Substitutions in an antibody Fv designed against a Nocardia protein

The target is the protein-tyrosine-phosphatase-like N-terminal domain-containing protein from Nocardia.

Target sequence, possibly one domain of the protein: MTQSPVDHAAHPRGDLPLDQKLALEAAAARLLREFGDHTDEHTIDHLLYSTYNRVARQAKVETFLPLLAERFTRERLQAMTAPG

Starting Fv, numbered sequentially along each chain: VH: QVQLVQSGAEVKKPGASVKVSCKAFGYINDDQSVHWVRQAPGQGLEWVGWIRPANGRTNYAQKFQGRVTMTRDTSISTAYMELSRLRSDDTAVYYCARYSPNSFLFPSFAYWGQGTMVTVSS VL: DIQMTQSPSSVSASVGDRVTIACRASQSVDGFLNWYQQRPGKAPQLLIYAASSLESGVPSRFSGSGSGTDFTLTINSLQPEDFATYYCQQSGSSPLTFGGGTKLEIK

Folding the sequences together gives this model.
């Protein structure tokens, strides 16, 4: 299963396809382990979920959305925690 | 399934300190924060702060900065909250709360301790 | 800090009634809004997370809706065990904050 059409309306957490939900859970766990010394899990979750929704609104398919959201969230977290 | 068991009720005089413990039984994840929430008699819920057991990092509500210290001992799955320079308006039930293990998206307090009544009176 | 305002502060209702409780955030919390039930003398229990997702084991007569700043908990066909205090709580930003509570009393 490489690609499928998807409804790009915002999804409540309970309405996410199972594969997207599992991928986002794994992404949140990775970001927390990487940035948890500098940022709390609520900030990470908020950034990840808001980024996912933003990129999902523009996407034709869901296959890479969690990975893209994680990448953009990581870049933002890196900028927030850069040495001063 | 997770169960949180807190230490027993405490009666303290103004100016003293109290240390409440919260021991977890069952499968837990030390990467997830343990939160403390208090409730004065007849009042609402008030967030005190959190500790992340894996690294000991804490975050305290501004109201408690300088008076609260949160610690943990991961070898016995126990978190602690110590509140110093107690005054009568610190009288409350103190709860610990945790997320479901391995659920990192949309964190919510799925598990609560039974509460520890701390009474501060002359 | 994000202020959470609940209304009403109390409501009297009968078994079988529908009750709606509102929660307003002073700034957007997206979908990071939880609802808890607290029976007298007991710890709070999670009812709804992520604004609208029912926690495992919670009866389907409970529902949540809303996003951003305006959220609603609805209880359809009240049961005797539903007479309790209800709290909303935002988890989108630290510090985490609770609404003031809504006490649901039997009429």
């Amino acid at each position: 299963m490489t690609q499928s059409p998807v409804d790009h309306a915002a999804h409540p957490r309970g309405d996410l396809p199972l594969d997207q939900k599992l991928a986002l859970e794994a992404a949140a766990a990775r970001l927390l382990r990487e940035f948890g010394d500098h940022t709390d899990e609520h900030t990470i979750d908020h950034l990840l979920y808001s980024t996912y929704n933003r990129v999902a609104r523009q996407a034709k398919v869901e296959t890479f959305l969690p990975l893209l959201a994680e990448r953009f969230t990581r870049e933002r977290l890196q900028a927030m925690t850069a040495p001063g | 399934q997770v169960q949180l068991v807190q230490s027993g009720a405490e009666v303290k005089k103004p100016g003293a300190s109290v240390k409440v413990s919260c021991k977890a039984f069952g499968y837990i994840n030390d990467d997830q924060s343990v939160h403390w929430v208090r409730q004065a008699p007849g009042q609402g819920l008030e967030w005190v702060g959190w500790i992340r057991p894996a690294n000991g990092r804490t975050n305290y509500a501004q109201k408690f900065q300088g008076r609260v210290t949160m610690t943990r001992d991961t070898s016995i799955s126990t978190a602690y909250m110590e509140l110093s320079r107690l005054r009568s308006d610190d009288t409350a039930v103190y709860y610990c709360a945790r997320y479901s293990p391995n659920s990192f998206l949309f964190p919510s307090f799925a598990y609560w301790g039974q509460g520890t009544m701390v009474t501060v009176s002359s | 800090d994000i202020q959470m305002t609940q209304s009403p502060s109390s409501v009297s209702a009968s078994v079988g009634d529908r009750v709606t409780i509102a929660c307003r955030a002073s700034q957007s919390v997206d979908g990071f809004l939880n609802w808890y039930q607290q029976r007298p003398g007991k710890a709070p229990q999670l009812l709804i997370y992520a604004a609208s997702s029912l926690e495992s084991g919670v009866p389907s007569r409970f529902s949540g809706s809303g996003s951003g700043t305006d959220f609603t908990l609805t209880i359809n066909s009240l049961q005797p065990e539903d007479f309790a205090t209800y709290y909303c709580q935002q988890s989108g930003s630290s510090p985490l904050t609770f609404g003031g509570g809504t006490k649901l009393e039997i009429k």

Every structure and outcome here is computed, and none is measured.

The first variant combines heavy-chain R52A with light-chain D30E and S94R. Heavy-chain Arg52 lies against target Gly36 and hydrogen-bonds to its backbone, light-chain Asp30 hydrogen-bonds to target His46, and light-chain Ser94 grazes target Asp40. The combination ranks worse than the start and is dropped. The model cannot place it reliably on the target, and no single substitution can be blamed.

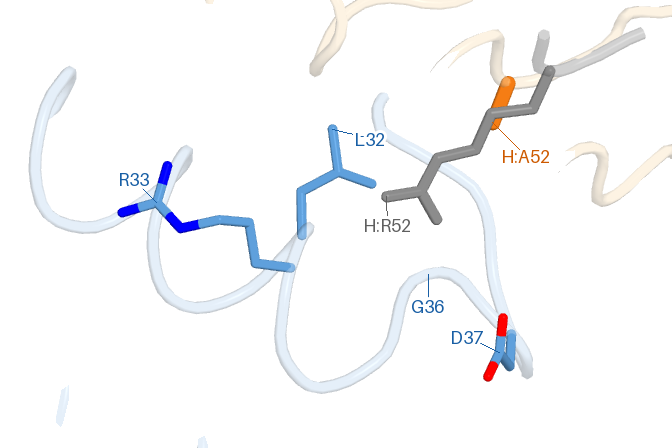
Heavy-chain R52A, with the old side chain gray, the new one orange, and target Leu32, Arg33, Gly36 and Asp37 blue. The close-ups each come from a single predicted structure, whose polar contacts are dashed; the discussion ignores those that don't recur across predictions.

Heavy-chain P107K replaces a CDR-H3 proline that rests against target Glu41, His42 and Asp45. Computed binding goes down, so the proline stays. No dependable bound structure emerges. Lysine might seem suited to two acidic neighbors, but the compact ring and its restraint on the loop probably matter more.

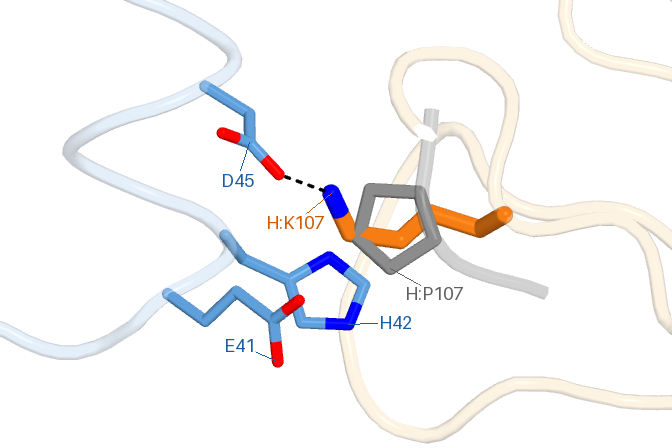
Heavy-chain P107K beside target Glu41, His42 and Asp45.

Heavy-chain R52L changes only the CDR-H2 arginine that bonds to the backbone of target Gly36. By the model, this variant is less likely to bind, and it is set aside. Its placement is uncertain, but neither leucine nor alanine can donate a side-chain hydrogen bond, which suggests that this target loop favors a polar partner.

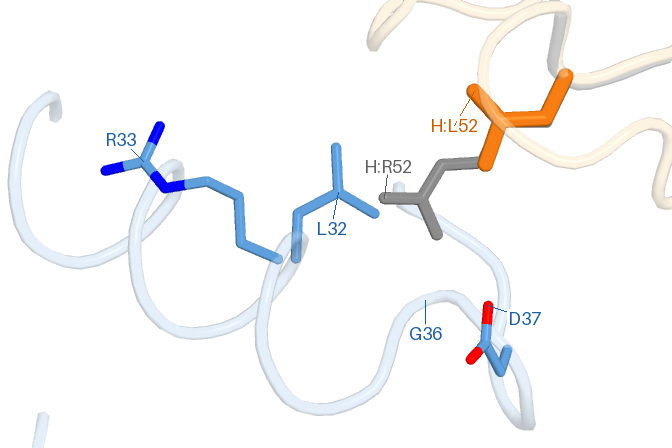
Heavy-chain R52L, laid onto the earlier design's pose, with target Leu32, Arg33, Gly36 and Asp37.

Light-chain Y49G removes a framework tyrosine with no consistent target contact. The ranking hardly moves, and the tyrosine is retained. Glycine makes no lasting contact either. Heavy-chain Ser33 loses a backbone hydrogen bond to target Glu41, and heavy-chain Pro107 its contact with target Asp45, apparently at little cost.

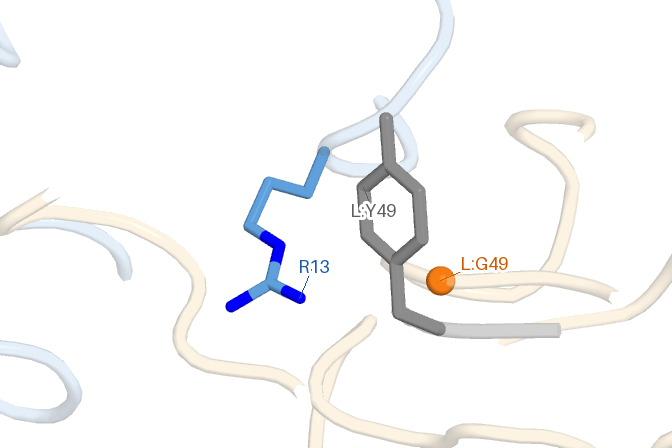
Light-chain Y49G with target Arg13.

In CDR-L3, light-chain S91H enlarges a serine that just reaches target His42. The substitution is predicted to diminish binding and is not kept. There is no reliable structure to inspect, though an imidazole ring may crowd a space that accommodates serine.

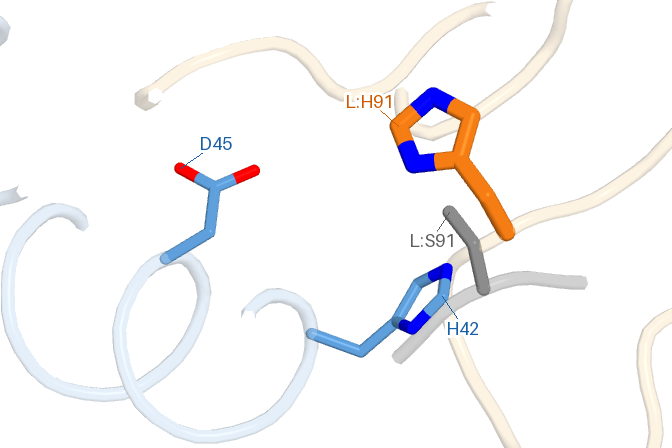
Light-chain S91H near target His42 and Asp45.

Heavy-chain H35F alters a CDR-H1 histidine that also brushes target His42. This variant ranks worse, leaving the start as the best design so far. Its binding position is unresolved. Phenylalanine is somewhat larger and lacks histidine's hydrogen-bonding nitrogens, and either difference could matter.

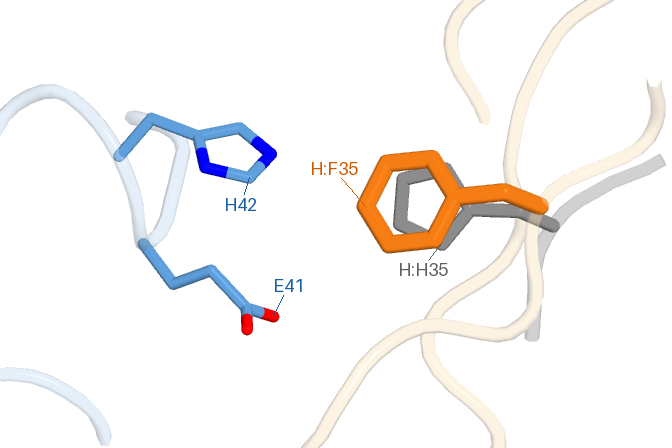
Heavy-chain H35F near target Glu41 and His42.

Light-chain G92Y puts a tyrosine in place of a CDR-L3 glycine in faint contact with target His46. Computed binding goes up, and this becomes the best design so far. The tyrosine lies against target His46 and also makes a backbone hydrogen bond to it. The ring probably helps by covering helix surface that glycine leaves open.

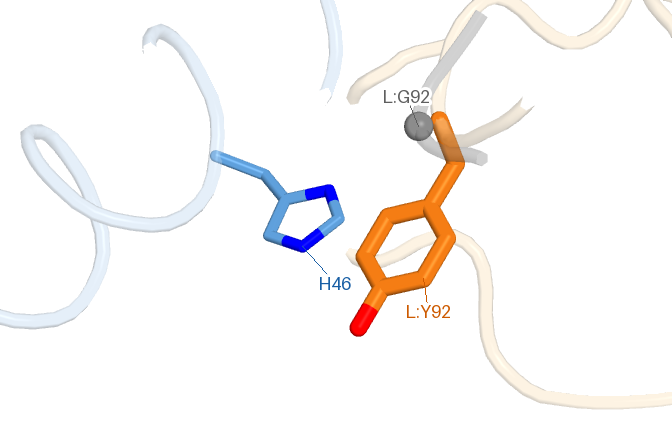
Light-chain G92Y beside target His46.

Heavy-chain D31L replaces a CDR-H1 aspartate that forms a salt bridge with target Arg33. Predicted binding is about the same, and the aspartate remains. Leucine leans on the same arginine, so nonpolar contact may roughly repay the lost charge pair.

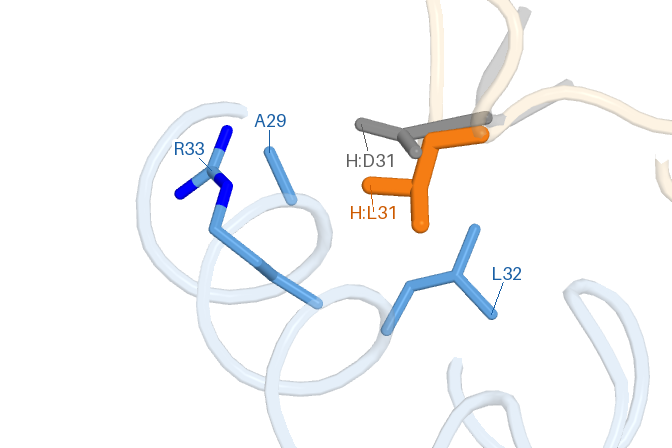
Heavy-chain D31L with target Ala29, Leu32 and Arg33.

Light-chain G31K adds a long, positive side chain at a CDR-L1 position with no regular target contact. It is predicted to boost binding and is carried forward. The lysine skims target Gly14 and Tyr49, and neighboring light-chain Asp30 now settles against that tyrosine, while heavy-chain Phe106 loses contact with target Arg13. The benefit may come partly from steadying CDR-L1, since lysine allows less backbone freedom than glycine.

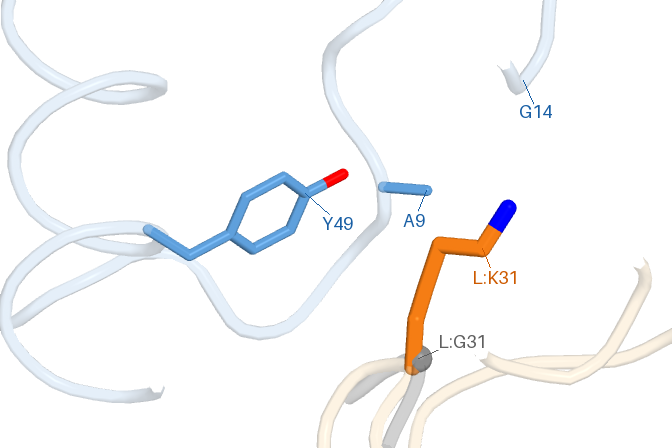
Light-chain G31K with target Ala9, Gly14 and Tyr49.

Light-chain L96Y exchanges a CDR-L3 leucine that sits against target His42. The variant ranks worse and is discarded. Tyrosine keeps that contact and adds a hydrogen bond to target Asp40, but light-chain Ser94 loses its own bond to that aspartate. Light-chain Asp30 also leaves target Tyr49, and light-chain Tyr92 trades its backbone hydrogen bond to target His46 for a side-chain one. The bulkier residue seems to gain its bond by disturbing its neighbors.

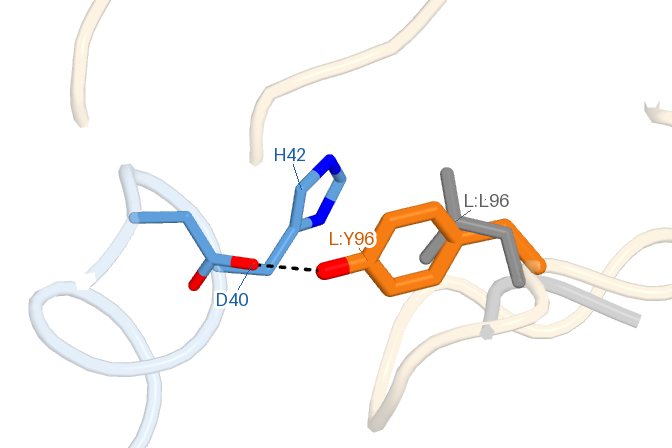
Light-chain L96Y beside target Asp40 and His42.

Heavy-chain F104S shrinks a CDR-H3 phenylalanine that covers target Ala28, Ala29 and Leu32 and makes a backbone hydrogen bond to target Glu25. Computed binding goes down sharply, so phenylalanine stays. Serine retains only the contact with target Ala29. Backbone hydrogen bonds also vanish from heavy-chain Ser33, Leu105 and Phe106 to target Glu41, Glu25 and Asp45, respectively. The ring likely anchors the loop on a hydrophobic stretch of helix that a small polar residue cannot cover.

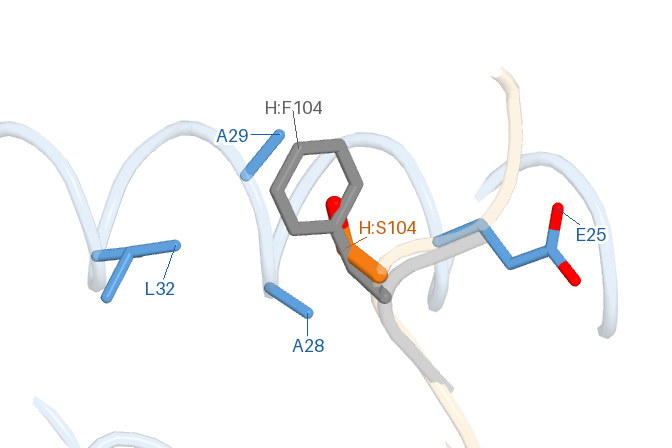
Heavy-chain F104S with target Glu25, Ala28, Ala29 and Leu32.

Heavy-chain N102T changes a CDR-H3 asparagine that lightly touches target Glu25. The variant ranks better and becomes the best design so far. Threonine touches that glutamate just as lightly. Elsewhere, heavy-chain Asp31 gains contact with target Leu32, and heavy-chain Arg52 moves its salt bridge from target Glu41 to Asp37. Heavy-chain Leu105 stops resting on target Glu25, and heavy-chain Phe106 loses its backbone bond to target Asp45. These mixed shifts do not clearly explain the gain.

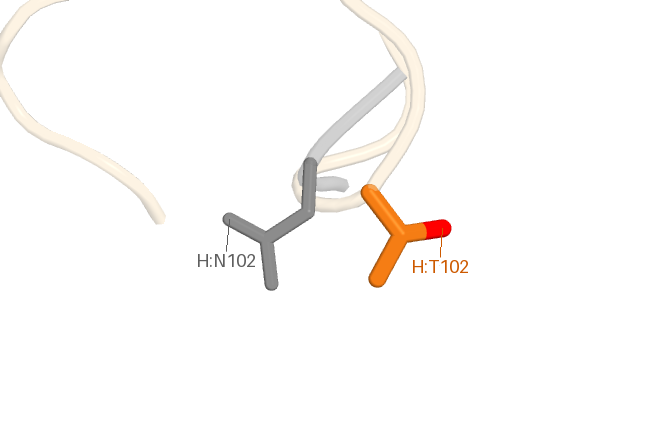
Heavy-chain N102T, with no target residue close enough to draw.

The next variant joins heavy-chain Y99R and S103K with light-chain S93M. Heavy-chain Tyr99 lies against target Glu41 and hydrogen-bonds to target His42, heavy-chain Ser103 grazes target Glu25, and light-chain Ser93 grazes target His42. The model finds this variant more likely to bind, and all three substitutions are kept. Heavy-chain Arg99 forms salt bridges with target Glu41 and Asp45, whereas the lysine finds no stable partner and the methionine only brushes target His42. Heavy-chain Phe104 shifts its packing from target Ala28 to Glu25, and both it and heavy-chain Leu105 lose their backbone bonds to that glutamate. Pairing arginine with acids one helical turn apart is a plausible source of the gain, but no variant isolates it.

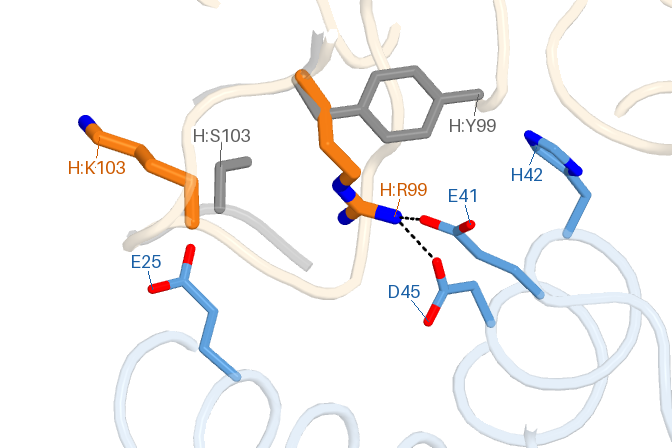
Heavy-chain Y99R and S103K with target Glu25, Glu41, His42 and Asp45.

Light-chain Y49S revisits the framework tyrosine, which now just reaches target Lys21. Computed binding is essentially unchanged, and the substitution is not adopted. Serine has no persistent target contact. Together with the glycine result, this suggests that the ring contributes little to the interface.

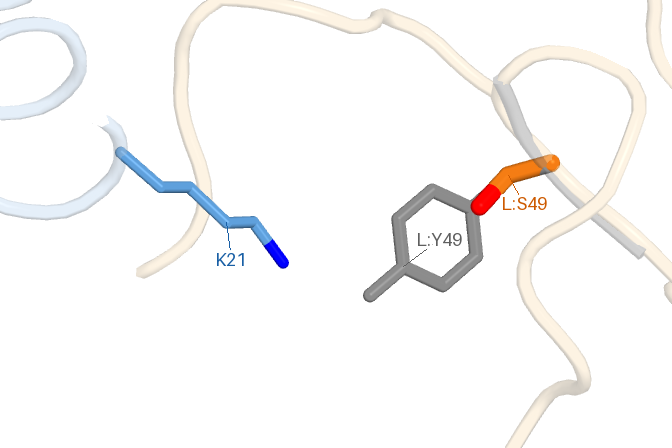
Light-chain Y49S with target Lys21.

Heavy-chain F104I puts a branched hydrophobic residue in place of the phenylalanine, which now lies across target Glu25, Ala29 and Leu32. The variant ranks worse and is dropped. Isoleucine contacts target Ala28 and Ala29 but misses Leu32. Both it and heavy-chain Leu105 regain backbone bonds to target Glu25, and the leucine also meets target Asp45. Since serine too loses target Leu32, a side chain large enough to reach it may matter more than those bonds.

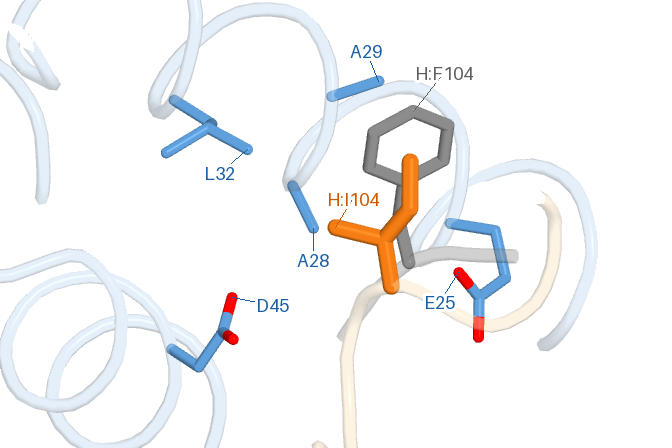
Heavy-chain F104I with target Glu25, Ala28, Ala29, Leu32 and Asp45.

Another variant combines heavy-chain H35A and F106M with light-chain S91H. Heavy-chain Phe106 rests on target Tyr49, while heavy-chain His35 and light-chain Ser91 each skim target His42. The combination is predicted to diminish binding greatly and is not kept. Alanine makes no regular contact, methionine still meets target Tyr49, and the new histidine presses on target His42 and hydrogen-bonds to it. Heavy-chain Pro107 loses its contact with that target residue. Crowding there would fit the result for light-chain S91H alone, but the other two substitutions may share the cost.

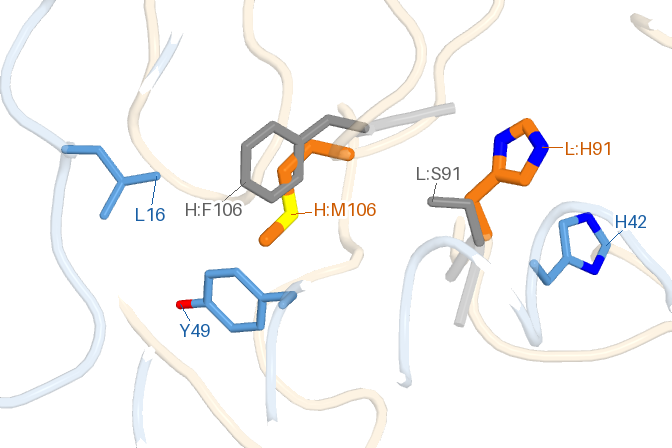
Heavy-chain F106M and light-chain S91H with target Leu16, His42 and Tyr49.

The best design overall carries heavy-chain Y99R, N102T and S103K with light-chain G31K, G92Y and S93M. It ranks far better than the start, and its interface is predicted with confidence.

Final sequence: VH: QVQLVQSGAEVKKPGASVKVSCKAFGYINDDQSVHWVRQAPGQGLEWVGWIRPANGRTNYAQKFQGRVTMTRDTSISTAYMELSRLRSDDTAVYYCARRSPTKFLFPSFAYWGQGTMVTVSS VL: DIQMTQSPSSVSASVGDRVTIACRASQSVDKFLNWYQQRPGKAPQLLIYAASSLESGVPSRFSGSGSGTDFTLTINSLQPEDFATYYCQQSYMSPLTFGGGTKLEIK

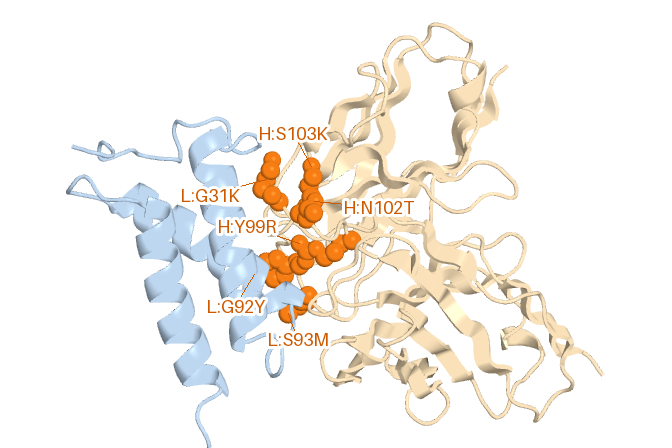
The whole final complex, with the target pale blue, the binder pale orange and the side chains that differ from the start as orange spheres.

The predictions favor a binder that covers the target's helices with large nonpolar side chains. Heavy-chain Phe104 reaches target Ala29 and Leu32, and heavy-chain Leu105 sits among target Leu24, Ala28, Leu48 and Tyr49. Heavy-chain Phe106 and light-chain Phe32 also meet target Tyr49. At the nearby light-chain positions, lysine at 31 and tyrosine at 92 are each preferred to glycine, the first reaching target Arg13, Gly14 and Tyr49 and the second covering target His46.

For the target's acidic stretch, the predictions favor positive charge and hydrogen-bond donors. Heavy-chain Arg52, Asn55 and Arg57 engage the target loop around Gly36 and Asp37, and heavy-chain Arg99, tested only in combination, pairs with target Glu41 and Asp45. Threonine is preferred to asparagine at heavy-chain 102 for unclear reasons, while heavy-chain 31 and light-chain 49 tolerate the substitutions tried. The model disfavors shrinking heavy-chain Phe104, making heavy-chain 52 nonpolar, or adding bulk around target His42 at heavy-chain 35 and 107 or light-chain 91 and 96, even where the larger residue brings a new hydrogen bond.